# Side-chain replacements in a nanobody against a bacterial nuclease

The target was a putative bacterial pre-16S rRNA nuclease.

Target sequence: MRILALDLGEKRIGLAISDETQTIARGLHVHIRRSLERDLEYLKGVVKAEEVELVVVGLPVNMDGTLGPKAQEAFAFQRQLNEELKVPVEVFDERLTTAEAERVLLEADLSRQKRKGLRDQLAAVLILQGYLDRRRRSTVS

Starting nanobody, numbered sequentially rather than by an antibody scheme: EVQLVESGGGLVQAGESLRLSCAASGSTYAYLVMGWYRQPPGKQREGVAAILLDGSTDYAESVKGRFAISKANAKNTVYLQMNSLRPEDTAVYYCKVIIIVGAYWGQGTQVTVSS

Predicted structure:
């Protein structure tokens, strides 16, 4: 069974999916938001089709540790998903992936517009890979 | 260990085309960015083209409209189609891939464009 990560945006939801060993994250899709009902129906379909056992929602915590409006939206969405999906839904602090994102952006040597595009594509993948890597370290300790 | 195998270089005349390929293997992580760089004789290495996760592309201004980057996800292979080649495109061409834990380079393949 797999783990699905969500990067919640105002107009789009980025999706990343793990492999069956829950070791490697990959990009899955960018869903264009419609309504809460349409978005939930889409996500239910993905959870079933990909045999997802856990959903992780990125939590955009400010670097000083405070929760801004985007973090509050992520919590609200996680609660809605937890009500509608029949699998656990967790949040994951996105600050833990910042260094990796910056390194990838610097190494990519892209135009400003493409760098912004890469950042948008990376968000869900970095959330999921960070979550998987943290779980692996925690099971050792 | 990530390994990159480049091919497709050679000697061509101006106006002709070449297609470079780069097969990536050995990563347990997804390839986040795949791209091509070149080092002209006596000059610093410069970016040529990159392809992102969603298949969108970025090009150096000097090659826009002449070069096209593409990938085959099933093969972890990136291609550079180089059309309307000019003598100033003469360089060693390097494949580069980026995964979450690092960036990796191919050994380079020579492209020579004669006048």
């Amino acid at each position: 069974m797999r783990i699905l990560a969500l990067d919640l945006g105002e107009k789009r939801i980025g999706l990343a999916i793990s492999d069956e060993t829950q070791t490697i994250a990959r990009g899955l899709h960018v869903h264009i938001r419609r309504s809460l009902e349409r978005d939930l129906e889409y996500l239910k379909g993905v959870v079933k089709a990909e045999e997802v056992e856990l959903v992780v929602v990125g939590l955009p915590v400010n670097m000083d540790g405070t929760l801004g409006p985007k973090a509050q939206e992520a919590f609200a969405f996680q609660r809605q998903l937890n009500e509608e999906l029949k699998v656990p839904v967790e949040v994951f602090d996105e600050r833990l992936t910042t260094a990796e994102a910056e390194r990838v952006l610097l190494e990519a040597d892209l135009s400003r517009q493409k760098r912004k595009g890469l950042r948008d594509q990376l968000a869900a993948v970095l959330i999921l890979q960070g979550y998987l890597d943290r779980r692996r370290r925690s099971t050792v300790s | 260990e990530v390994q990159l195998v480049e091919s497709g270089g050679g000697l061509v005349q101006a106006g002709e085309s070449l297609r470079l390929s780069c097969a990536a293997s050995g990563s347990t992580y997804a390839y986040l960015v795949m791209g091509w760089y070149r080092q002209p004789p006596g000059k610093q290495r410069e970016g040529v083209a990159a392809i992102l996760l969603d298949g969108s592309t970025d090009y150096a201004e000097s090659v826009k409209g002449r070069f096209a980057i593409s990938k085959a996800n099933a093969k972890n292979t990136v291609y550079l189609q180089m059309n309307s080649l000019r003598p100033e495109d003469t360089a060693v061409y390097y494949c580069k891939v980026i995964i979450i834990v690092g960036a990796y380079w191919g050994q380079g393949t020579q492209v020579t464009v004669s006048s």

All structures and binding changes here were computed predictions, and none was checked by experiment.

## 1. Positions 32, 58 and 98

We begin with a nanobody mutant that had isoleucine in place of Leu32, glutamate in place of Asp58 and valine in place of Ile98. Predicted binding was about unchanged, so the starting design remained our template. Ile32 reached the target's Leu118 and Glu58 added a hydrogen bond to its Ser111, while the smaller Val98 lost target Val104 and Ala108. Gains and losses may have cancelled.

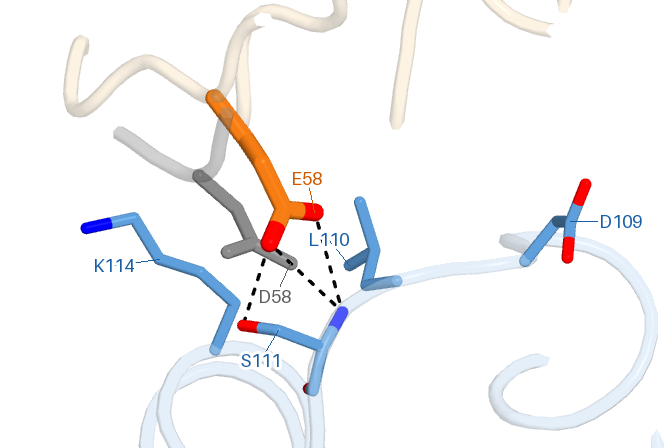
Glutamate (orange) in place of Asp58 (gray), with target Asp109, Leu110, Ser111 and Lys114 in blue. Dashes in these pictures mark polar contacts in a single prediction; only those that persist from model to model count as bonds in the text.

## 2. Positions 58 and 102

With glutamate in place of Asp58 and lysine in place of Gly102, predicted binding was weaker, and the template stayed. No reliable pose emerged. Gly102 had grazed the target's Arg103, so a lysine there might have met charge repulsion.

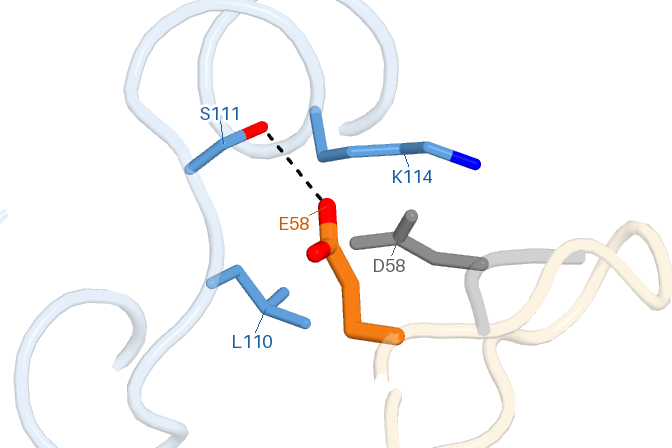
Glutamate in place of Asp58, with target Leu110, Ser111 and Lys114.

## 3. Positions 27, 53 and 58

Lysine in place of Ser27, methionine in place of Leu53 and glutamate in place of Asp58 gave stronger predicted binding and a new template. In CDR2, the longer Glu58 hydrogen-bonded to the side chain of target Ser111 as well as its backbone. Met53 still rested on target Gln121, and Lys27 only brushed Ile24. The extra bond plausibly helped, but no replacement was tested alone.

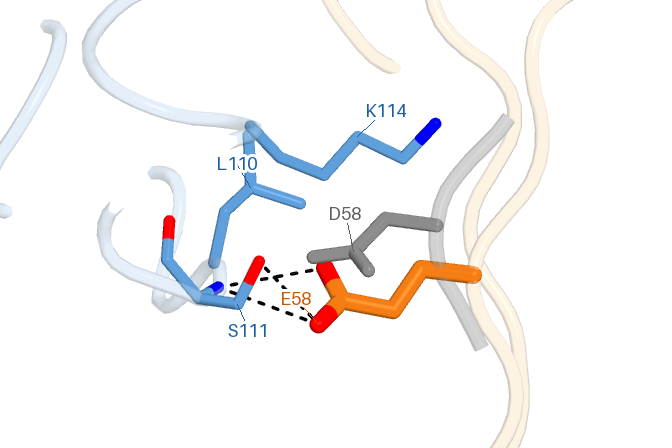
Glutamate in place of Asp58, beside target Leu110, Ser111 and Lys114.

## 4. Position 32

Isoleucine in place of Leu32, now by itself, was superior by the score and was carried forward. This CDR1 residue kept target Val104 and Leu122 and added Leu118, suggesting that branching nearer the backbone suited this hydrophobic patch. The binder's Tyr29 also gained a hydrogen bond to target Asp133.

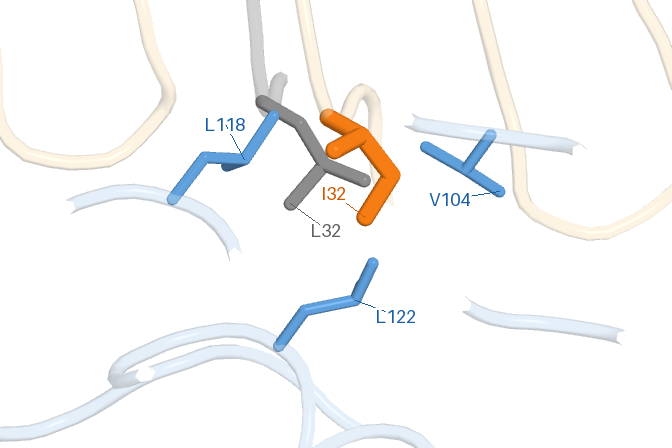
Isoleucine in place of Leu32, among target Val104, Leu118 and Leu122.

## 5. Positions 54, 98 and 100

Next came asparagine in place of Asp54, tyrosine in place of Ile98 and leucine in place of Ile100. Predicted binding was far weaker, and we kept the template. Ile98 had lain against the target's helical Glu107 and Ala108, where a bulky ring might not fit, but the mutant's placement was too uncertain to tell.

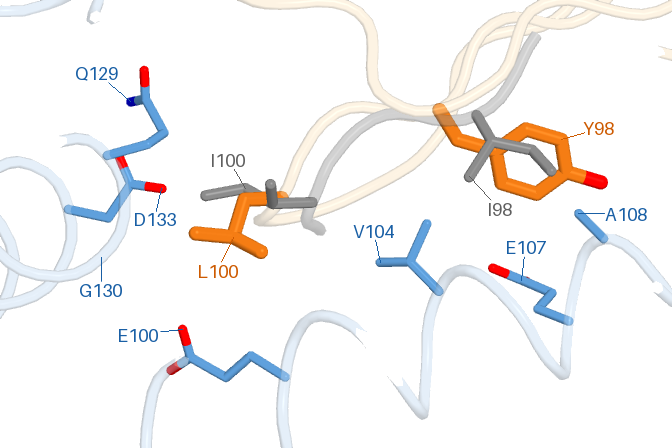
Leucine in place of Ile100 and tyrosine in place of Ile98, with target Val104, Glu107, Ala108 and Gln129.

## 6. Position 28

Tyrosine in place of Thr28 was inferior by the score and was dropped. Both residues merely skimmed the target's Ile24, so the contacts did not explain the loss.

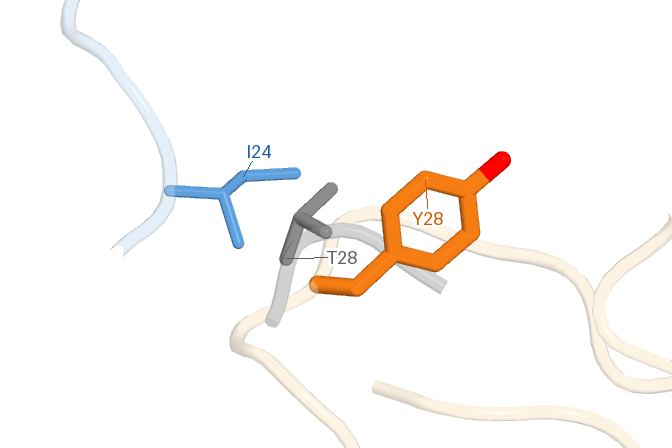
Tyrosine in place of Thr28, near target Ile24.

## 7. Positions 53 and 98

Glutamine in place of Met53 and asparagine in place of Ile98 made predicted binding much weaker, leaving the template as it was. No dependable complex was modelled. In the template, Met53 covered target Gln121, Leu122 and Val125, and Ile98 covered Glu107 and Ala108. Polar amides probably suited these partly hydrophobic surfaces poorly.

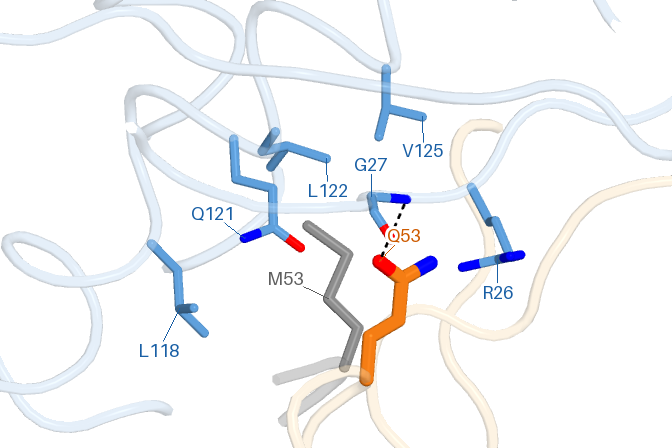
Glutamine in place of Met53, with target Leu118, Gln121, Leu122 and Val125.

## 8. Positions 98 and 99

The mutant with valine in place of Ile98 and threonine in place of Ile99 was superior by the score and became the template. In CDR3, Val98 kept target Glu107 but lost Ala108, while position 99 still only grazed Val104. The binder's Lys96 also lost its salt bridge to Glu107. These contacts offered no reason for the gain.

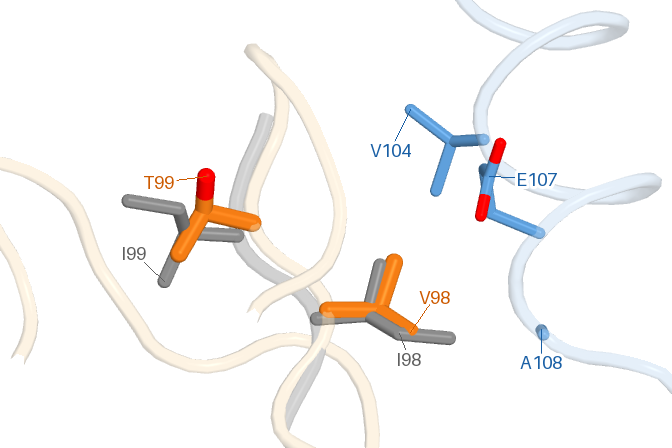
Valine in place of Ile98 and threonine in place of Ile99, with target Val104, Glu107 and Ala108.

## 9. Positions 54 and 101

Phenylalanine in place of Asp54, with lysine in place of Val101, gave stronger predicted binding, and both were kept. Asp54 had hydrogen-bonded to target Gln121. The ring gave up that bond but spread across Gln121 and the strand residues Gly27, Leu28 and His29. Lys101 scarcely met target Arg103, so broader packing seemed the likelier explanation.

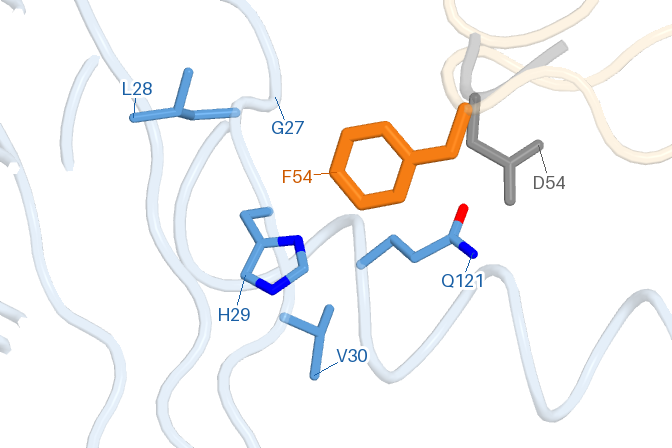
Phenylalanine in place of Asp54, with target Gly27, Leu28, His29 and Gln121.

## 10. Positions 58 and 100

Histidine in place of Glu58 and glutamine in place of Ile100 were far inferior by the score, and neither was retained. The pose was unresolved. Glu58's hydrogen bonds to target Ser111 and Ile100's packing against Leu126 and Gln129 were both at stake, and losing either could have mattered.

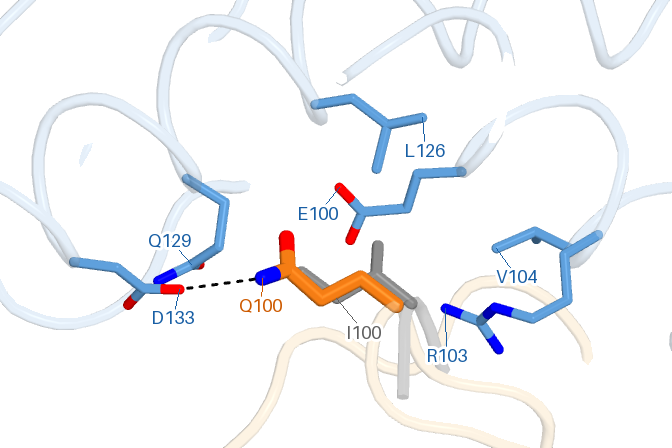
Glutamine in place of Ile100, with target Arg103, Leu126 and Gln129.

## 11. Positions 54, 58 and 98

Here we had leucine in place of Phe54, histidine in place of Glu58 and alanine in place of Val98. Predicted binding was much weaker, so the template stood. Leu54 preserved the ring's packing partners, but His58 lost target Leu110 and both bonds to Ser111, and Ala98 fell short of Glu107. That pointed toward positions 58 and 98.

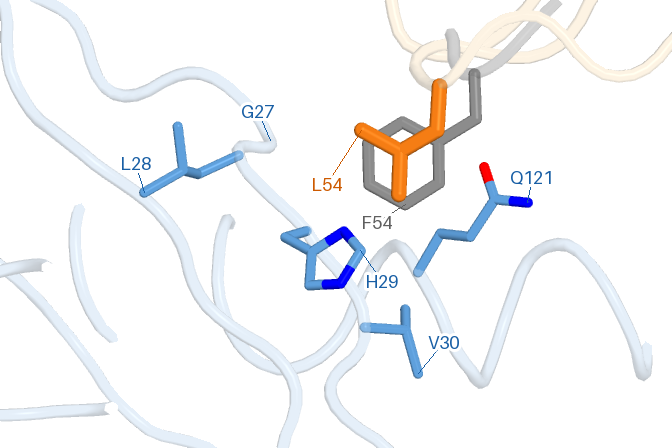
Leucine in place of Phe54, with target Gly27, Leu28, His29 and Gln121.

## 12. Positions 30 and 33

Serine in place of Ala30 and proline in place of Val33 produced a far inferior mutant by the score, which was set aside. It had no trustworthy pose. Ala30 had rested on target Arg26, and Val33 on Ala108 and Leu110. Proline restricts the backbone and may have distorted CDR1.

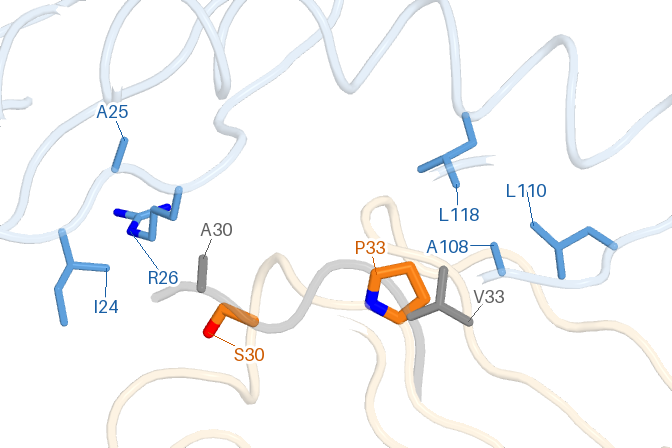
Proline in place of Val33 and serine in place of Ala30, overlaid on the template's pose, with target Arg26, Ala108 and Leu110.

## 13. Positions 29, 57 and 100

For phenylalanine in place of Tyr29, leucine in place of Thr57 and valine in place of Ile100, predicted binding was weaker, and the template remained. Phe29 kept target Gln129, and Leu57 made a backbone hydrogen bond to Lys114. Val100 lost the backbone bond to target Arg103, a possible cost that new salt bridges elsewhere apparently did not offset.

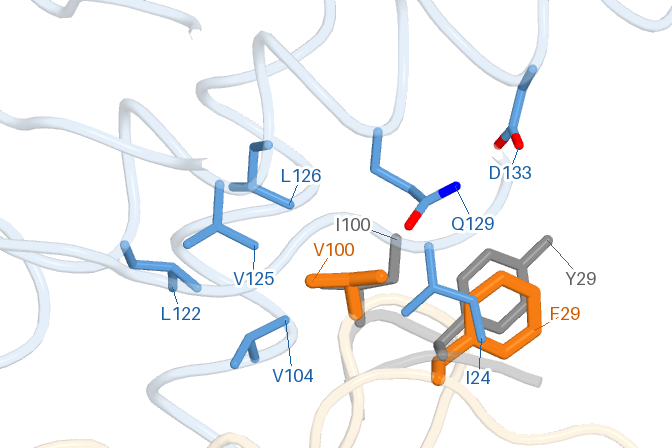
Valine in place of Ile100 and phenylalanine in place of Tyr29, with target Ile24, Leu126, Gln129 and Asp133.

## 14. Positions 58 and 98

Leucine in place of Glu58 and arginine in place of Val98 made predicted binding far weaker and were discarded. No convincing pose was found. Leucine's side chain could not hydrogen-bond to target Ser111, and arginine may have been too large for valine's spot, despite the acidic target Glu107 nearby.

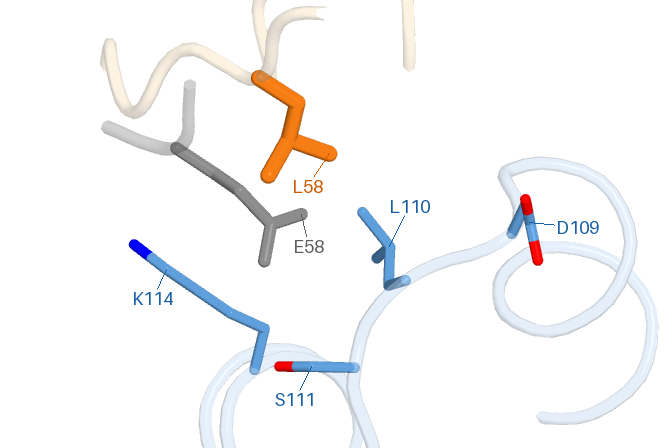
Leucine in place of Glu58, with target Leu110, Ser111 and Lys114.

## 15. Positions 57 and 100

Asparagine in place of Thr57 with valine in place of Ile100 was inferior by the score, so the template held. Asn57 made a backbone bond to target Lys114. This time Val100 kept its bond to Arg103 but lost Gln129. Together with mutant 13, this hinted that valine was too short, although both mutants also changed position 57.

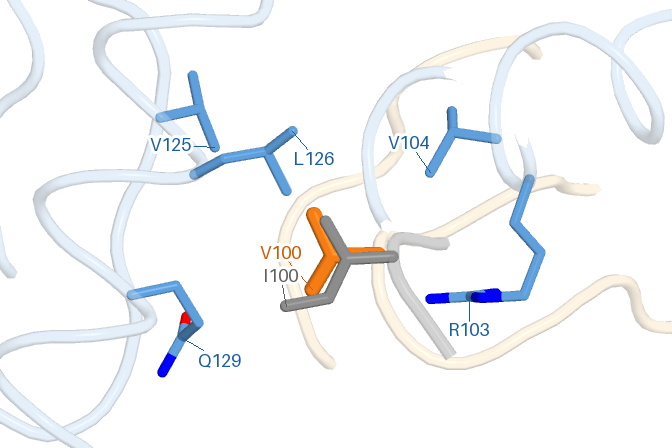
Valine in place of Ile100, with target Arg103, Leu126 and Gln129.

## 16. Position 54

With glutamine in place of Phe54, predicted binding was weaker, and phenylalanine stayed. Glutamine retained target Gln121 but lost Gly27, Leu28 and His29. This single replacement supported the idea that covering the strand mattered.

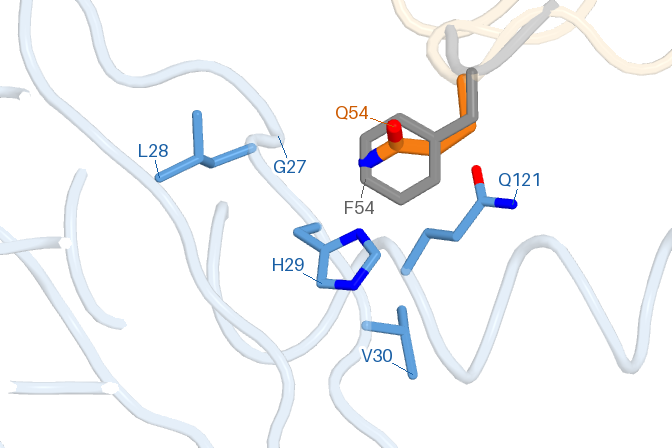
Glutamine in place of Phe54, with target Gly27, Leu28, His29 and Gln121.

## 17. Position 33

Serine in place of Val33 was far inferior by the score and was not adopted. Valine had packed against target Ala108 and Leu110, whereas the small, polar serine hardly reached Ala108. The binder's Ile100 also lost its bond to target Arg103. Position 33 seemed to need hydrophobic bulk.

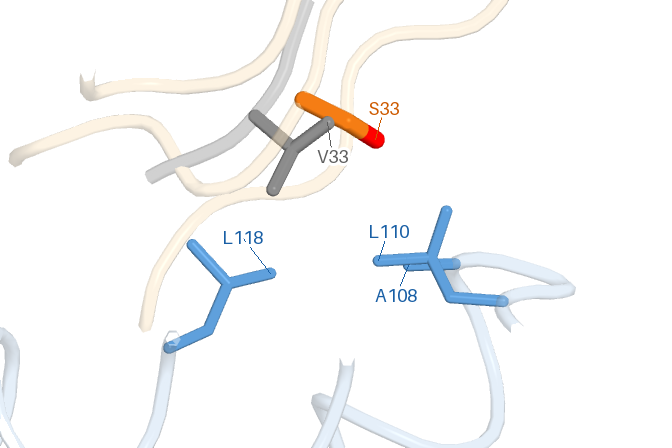
Serine in place of Val33, with target Ala108, Leu110 and Leu118.

## 18. Positions 30 and 52

Glycine in place of Ala30 and glutamate in place of Leu52 gave much weaker predicted binding, and the template was unchanged. Glycine lacked the methyl group that had rested on target Arg26, while Glu52 lost Leu110 and only brushed Leu118 and Gln121. Lost packing and a charge beside hydrophobic residues may both have hurt.

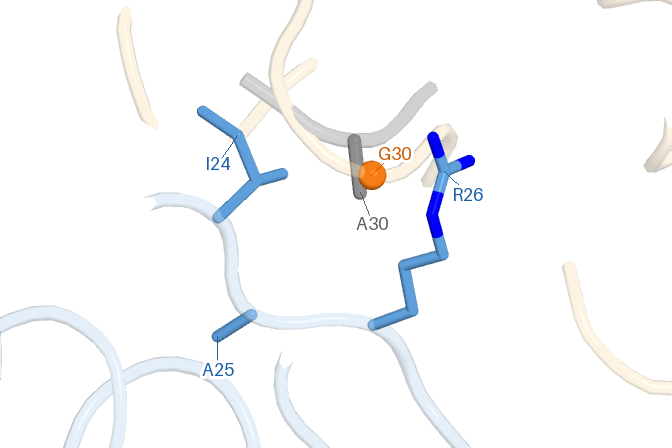
Glycine in place of Ala30, with target Ile24, Ala25 and Arg26.

## What the predictions favored

Mutant 9 was the best design, with a confidently modelled interface and far stronger predicted binding than the start.

Final sequence: EVQLVESGGGLVQAGESLRLSCAASGKTYAYIVMGWYRQPPGKQREGVAAILMFGSTEYAESVKGRFAISKANAKNTVYLQMNSLRPEDTAVYYCKVVTIKGAYWGQGTQVTVSS

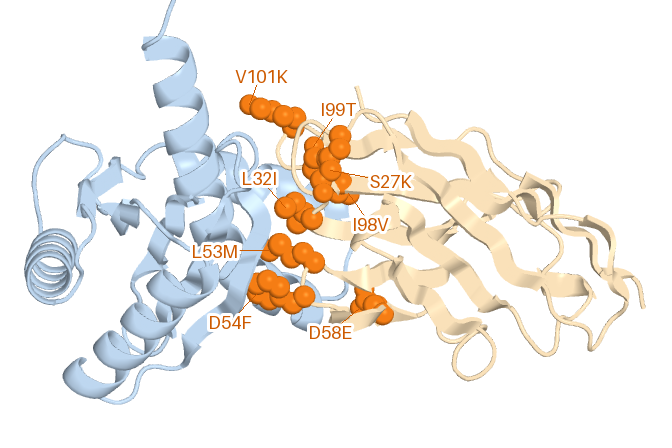
The final complex, with the target pale blue, the binder pale orange and side chains differing from the start as orange spheres.

The predictions favored hydrophobic packing across the target's helices and neighboring loop: binder Ile32 on Val104, Leu118 and Leu122, Val33 on Ala108 and Leu110, Leu52 on Leu110, and Met53 on Gln121 and Val125. In CDR3, they favored valine at 98 against target Glu107 and isoleucine at 100 against Leu126 and Gln129. Position 54 did best with a large nonpolar side chain covering the target's strand, and position 58 with a glutamate hydrogen-bonding to target Ser111.

They disfavored serine at 33, glutamine at 54 and tyrosine at 28. More tentatively, since these came in combinations, they argued against polar residues at 52, 53 and 100, very large or very small residues at 98, and giving up the glutamate at 58.